Side-chain choices in a minibinder against CheW

How should a small protein grip a surface where greasy side chains, exposed backbone and charges of both signs lie close together? Covering nonpolar groups generally pays, but any polar group buried along the way needs a partner to replace the water it loses. That was the problem posed by this site on the bacterial chemotaxis protein CheW.

The target sequence: MGPDTKGDLFQSSHVMTLDKYLTFTLGEEEYGLEILKVREIIGLMEITHVPRMPEFVRGVINLRGKIIPVIDLRLKFGMRATDDTRETCIIVVDLEGTNMGVVVDRVSEVLDISPEEVEETPEFGTAVDTAFIMGMGKAGDRVVMLLDIGKVLTGEEMTALAGAQDDGSTGTRDESRSDNP

The starting minibinder, 93 residues long: SYIPREFARRIRAAKGRPYEEIEALAKEMQEAYVMGRLSKREMIRLFESFEEVNPNVEMFLDEEDNLRFIMREGGRLRFRRFDAAEVKREALQ

A model of the two together, with the target as the first chain:
Amino acid sequence: MGPDTKGDLFQSSHVMTLDKYLTFTLGEEEYGLEILKVREIIGLMEITHVPRMPEFVRGVINLRGKIIPVIDLRLKFGMRATDDTRETCIIVVDLEGTNMGVVVDRVSEVLDISPEEVEETPEFGTAVDTAFIMGMGKAGDRVVMLLDIGKVLTGEEMTALAGAQDDGSTGTRDESRSDNP
Amino acid sequence: SYIPREFARRIRAAKGRPYEEIEALAKEMQEAYVMGRLSKREMIRLFESFEEVNPNVEMFLDEEDNLRFIMREGGRLRFRRFDAAEVKREALQ
């Protein structure tokens, strides 16, 4: 028998609502992504280079026995990647069962941004292709560019990265390599 | 209700401990919850105790009963999601 029936627990501050975003920095701009897609935030760790991948692919990490591909959003967006610092982080996201690490300059906070605080049409001329933008969120005096992280990679890019990622519990020892083109 | 009291004792003992130890305790709470050893009401009360002892920690359950654990340390934010299904599967092995 699981949790109690409805009622008092839906009013608790400890039950998450949808309008939460993880905010982070790339260069001079602040971005956000849906907290529901975040699995973990970790400090920068050793990233193993993987040859023959697009420039924005930093490589893979070993997170508790699971191999997770890592991309650099700064490079994906055509920005110049700065040197890693003490604040550099990897955000591990879950995209429909596929884990992917995303290098960012700094993670800021988790914020509630209601739909009323989101402008539906971002302006042209932003540093980021509007295809990746859900909208521009307002959080007090701050403007946060809300990314649709699921659209940042093409289907081909996702397939290539998924081939590098193993579920450490079931497929790692059975699947060696070369099953894909 | 020995299990909630034991967690409450461990939460108090964890004050000031490294992130990894506090995170591991949160994972154990999630295991107990998904295995039915803690009610949702007990889990929420343990979150309150956790945050009272460790004001730099926030904990939430989402709609799928996944535990989301946030800890702020020295201006950095650490976040971990403990999936109910994954944790239950690991506990049954």

All structures and binding changes here were predicted by computation, not observed in an experiment. Each trial was built on the best design so far, the template, and compared with it.

In the starting model, the binder's first strand made backbone hydrogen bonds to target H14 and M16, while its third helix rested against H14. Its third strand paired with the backbone of target R39 and I41.

Trial 1 made the substitution R68->F in the binder's second strand, and computed binding went up sharply. The arginine had lain against target M16 and L36 and donated a hydrogen bond to the backbone of I35. Phenylalanine gave up that bond and settled against I35 and L36, while binder L77 gained contact with target I41. A nonpolar ring probably suited these aliphatic side chains better than a flexible, charged group did. This variant became the template.

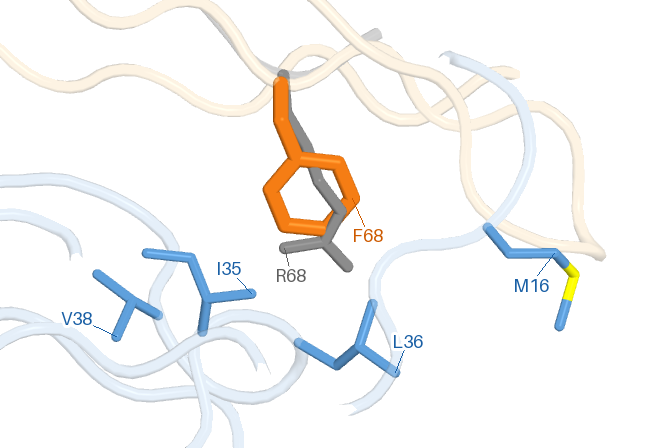
R68->F beside target M16, I35, L36 and V38, with the old side chain gray, the new one orange and target residues blue. Only one of the repeated predictions is pictured each time, with dashes for its possible hydrogen bonds; the discussion ignores those that don't recur across predictions.

Trial 2, E31->A in the second helix, left predicted binding about the same. Neither glutamate nor alanine held a lasting contact with CheW, so there was apparently little at stake in removing this charge. The template was kept.

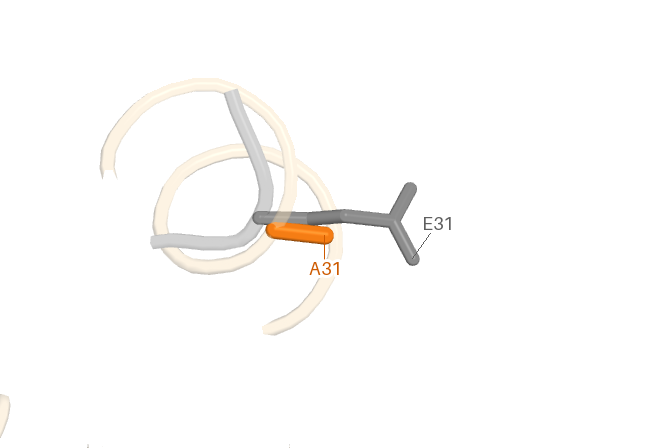
E31->A, with no target residue near enough to be drawn.

Trial 3 combined D62->T in the first strand with F79->A in the third, and came out ahead in the prediction. Threonine kept the aspartate's contact with target L36 and added M16, plausibly a better match for nonpolar neighbours. Phenylalanine had spread across target I35 and V38 through I41, whereas alanine reached only I41 and preserved the backbone bond there. Elsewhere, binder R76 gained a hydrogen bond to the backbone of target R86, and binder R80 lost a salt bridge to target E40. Neither substitution could be credited alone, and both entered the template.

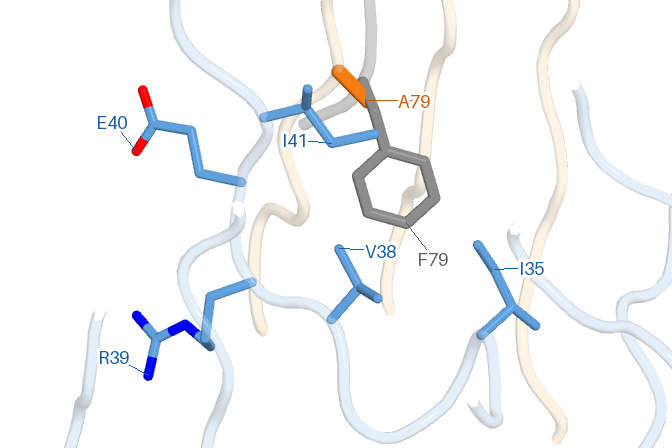
F79->A with target I35, V38, R39, E40 and I41.

In trial 4, with E48->R in the third helix and R80->W in the third strand, predicted binding was much weaker. The glutamate had rested on target H14, which the new arginine only grazed. Tryptophan still touched target E40 and R64, but offered no positive charge to complement E40. Either change might have been costly, as might the accompanying loss of the hydrogen bond from binder R76. Both were dropped.

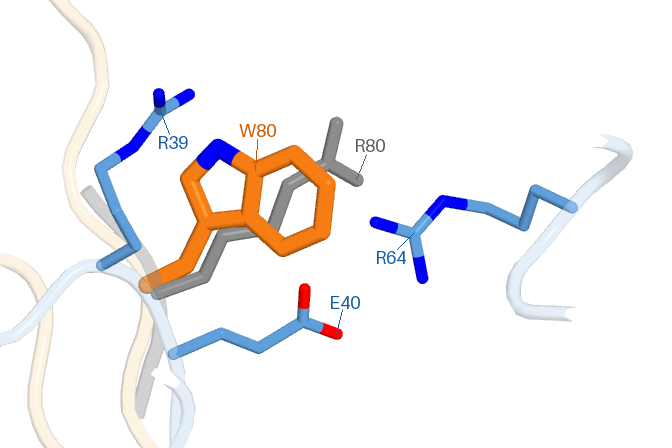
R80->W with target R39, E40 and R64.

Trial 5 introduced S49->Y in the third helix and R78->Y in the third strand, and computed binding hardly moved. Position 49 had no persistent partner before or after, and position 78 merely brushed target I41 in either form. The rings seemed to find little surface to cover, and neither was retained.

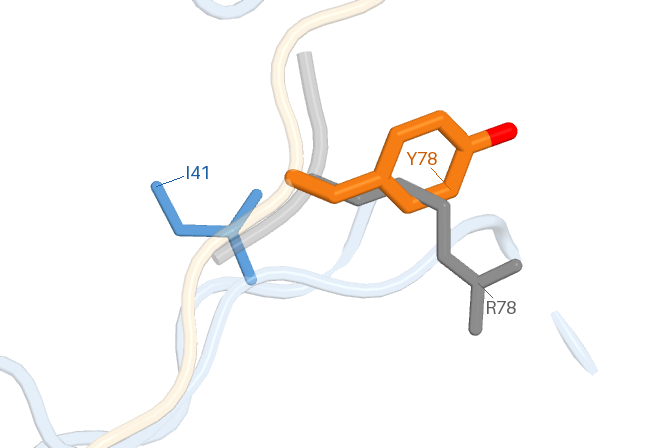
R78->Y beside target I41.

Trial 6 paired R72->Y in the second strand with L77->R in the third, and finished level with the template in the prediction. Tyrosine lost the hydrogen bond from position 72 to the backbone of target S108. The new arginine bonded to that same residue's backbone and stayed against target V107, though it left E109. The gain may have offset the losses, and the template stood.

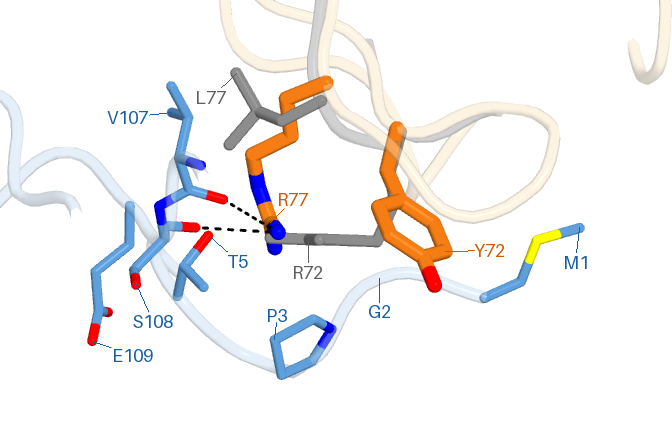
L77->R and R72->Y, with target residues including V107, S108 and E109.

Trial 7 tried E51->S in the third helix with A79->M, and predicted binding was essentially unchanged. Serine, like the glutamate in this template, only skimmed target H14. Methionine extended beyond I41 to target I35 and V38, but binder I70 lost its contact with target V110. Reaching more surface at one position evidently did not guarantee a net benefit. The pair was set aside.

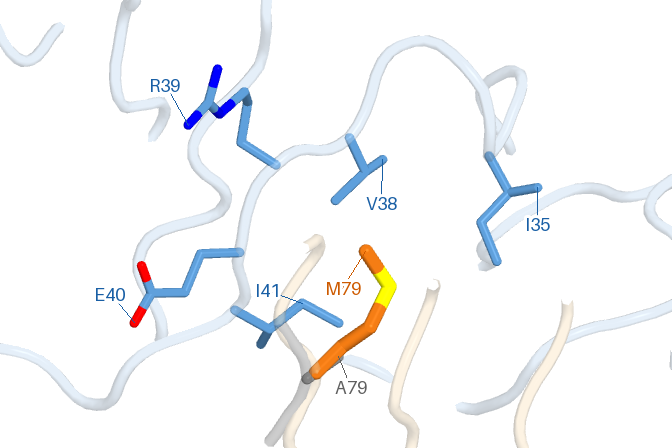
A79->M with target I35, V38, R39, E40 and I41.

Trial 8, I44->H in the third helix together with R80->E, was predicted to diminish binding. Histidine kept the contact with target H14 and added V15. Glutamate turned a like-charge encounter with target R64 into a salt bridge, but put its own negative charge beside target E40. Repulsion from E40 may have outweighed attraction to R64, although the histidine could also have contributed. The template stayed as it was.

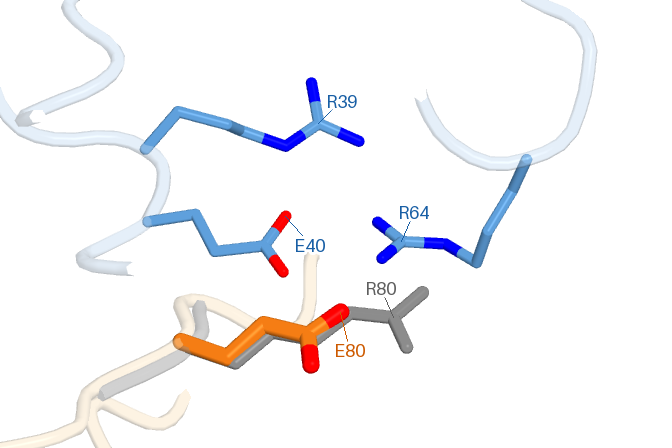
R80->E with target R39, E40 and R64.

Trial 9 brought I22->L in the binder's second helix and A79->L, and computed binding went up. Binder position 22 had no stable target contact in either form. Leucine at 79 kept the backbone bond to target I41 and extended its packing to V38 and E40. Binder I44 also reached target V15, and binder E58 formed a salt bridge with target K20. A better fit at 79 seemed the likelier explanation, perhaps because branched leucine is less flexible than methionine, but it was not tested alone. Both substitutions were carried forward.

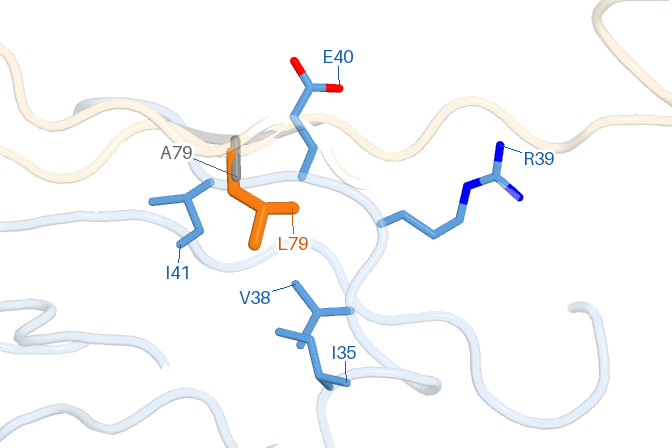
A79->L with target I35, V38, R39, E40 and I41.

In trial 10, I3->L in the first helix made no appreciable difference to predicted binding. This exchanged one nonpolar isomer for another where neither engaged the target, and the template kept its isoleucine.

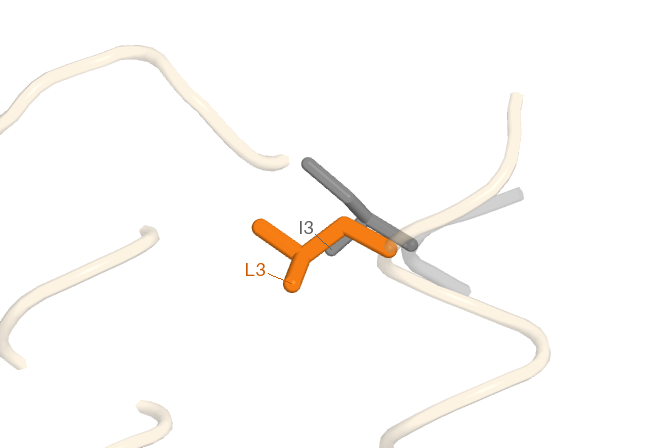
I3->L, with no target residue close enough to appear.

Trial 11 joined R5->K in the first helix with I44->V, and computed binding held steady. Position 5 remained without a regular partner. The shorter valine still met target H14 but no longer V15, while binder R41 picked up target F10. The V15 contact therefore looked dispensable in this setting. Neither substitution was adopted.

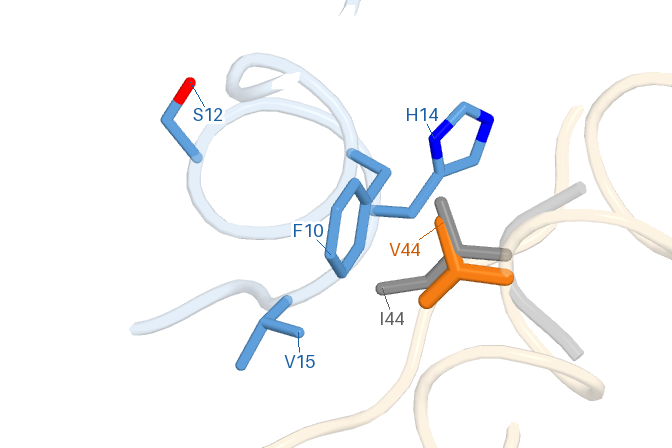
I44->V with target F10, S12, H14 and V15.

Trial 12, M59->L in the first strand with R80->D, came out behind in the prediction. Position 59 had only a glancing contact with target H14 either way. In the current template, binder R80 lay against target E40 and again formed a salt bridge with it. Aspartate lost both interactions and set one carboxylate near another. As in trial 8, an acid beside E40 was the probable liability, and the pair was discarded.

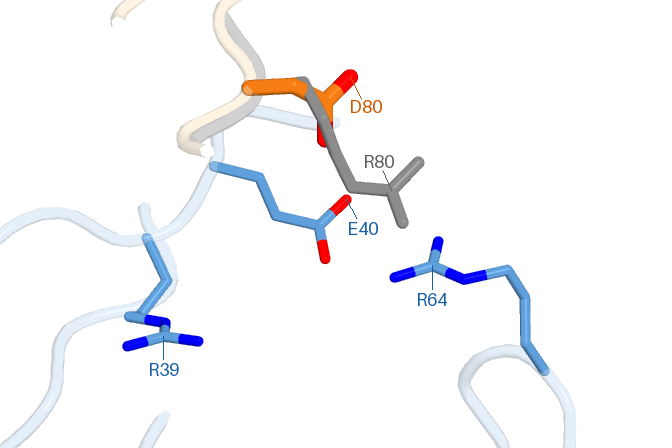
R80->D with target R39, E40 and R64.

With E48->H and F68->Y in trial 13, predicted binding stayed about where it was. Histidine preserved the contact with target H14. Tyrosine kept the ring against target I35 and L36 and added hydrogen bonds to the backbone of I35 and V38, while binder R81 lost its own bond to V38. The new bonds may only have repaid that loss and the cost of taking a hydroxyl out of water. The template was unchanged.

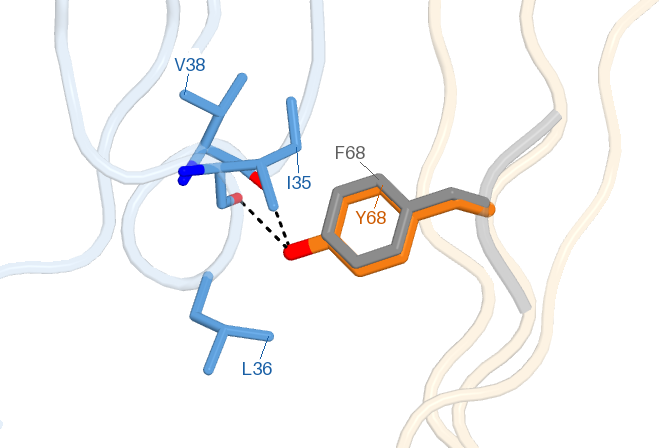
F68->Y with target I35, L36 and V38.

Trial 14 placed L79->W and R80->Y side by side, and computed binding went down steeply. Tryptophan kept leucine's contacts and also reached target L22, I35 and V110. Tyrosine remained against target E40 but could not form a salt bridge. Binder I70 parted from target V110, and binder E58 from target K20. The bulky rings may have unsettled the surrounding interface, with the missing positive charge adding to the cost. Neither was kept.

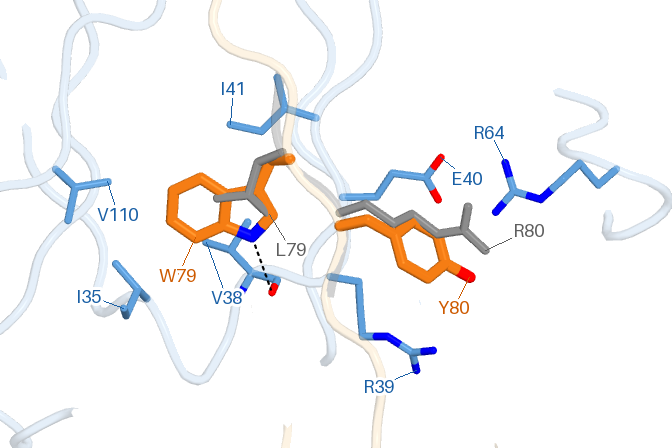
L79->W and R80->Y with target I35, V38, R39, E40, I41, R64 and V110.

Trial 15 made two first-strand substitutions, E58->S and L61->V, and predicted binding was neither clearly stronger nor weaker. Serine gave up the salt bridge to target K20. Valine maintained the backbone bonds to target H14 and M16 and touched V15, which binder I44 released. The salt bridge was perhaps worth little, or the valine compensated for it. The template remained in place.

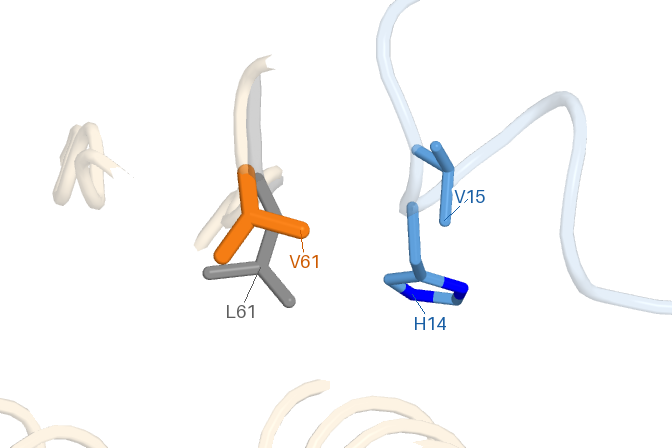
L61->V beside target H14 and V15.

The best design overall was the template from trial 9, whose predicted binding was far stronger than that of the start, with a confidently modelled interface. It differed from the start by I22->L, D62->T, R68->F and F79->L.

Its sequence: SYIPREFARRIRAAKGRPYEELEALAKEMQEAYVMGRLSKREMIRLFESFEEVNPNVEMFLTEEDNLFFIMREGGRLRLRRFDAAEVKREALQ

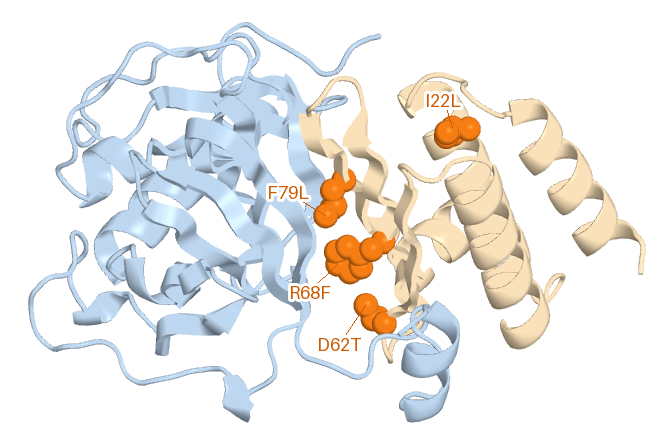
The whole final complex, with the target pale blue, the binder pale orange and the side chains that differ from the start as orange spheres.

So what did CheW want from a binder? The predictions favored backbone pairing, from binder position 61 to target H14 and M16 and from binder positions 79 and 81 to target I41 and R39, surrounded by well-fitted nonpolar groups. The clearest preference was for an aromatic ring at 68 against target I35 and L36, with tyrosine apparently serving as well as phenylalanine. Paired substitutions also supported threonine at 62 and a medium-sized leucine at 79. Binder F47 and F60 covered target H14, binder R81 formed a salt bridge with target D94, and binder D83 and E86 did so with target R39, though none of these was varied.

At binder position 80, the predictions favored keeping arginine beside target E40, even with target R64 nearby. Every variant that replaced it fell behind, although each carried a second substitution. The choices to avoid were therefore an acid or an aromatic ring at 80, including large rings at 79 and 80 together, while changes away from the interface offered little predicted return.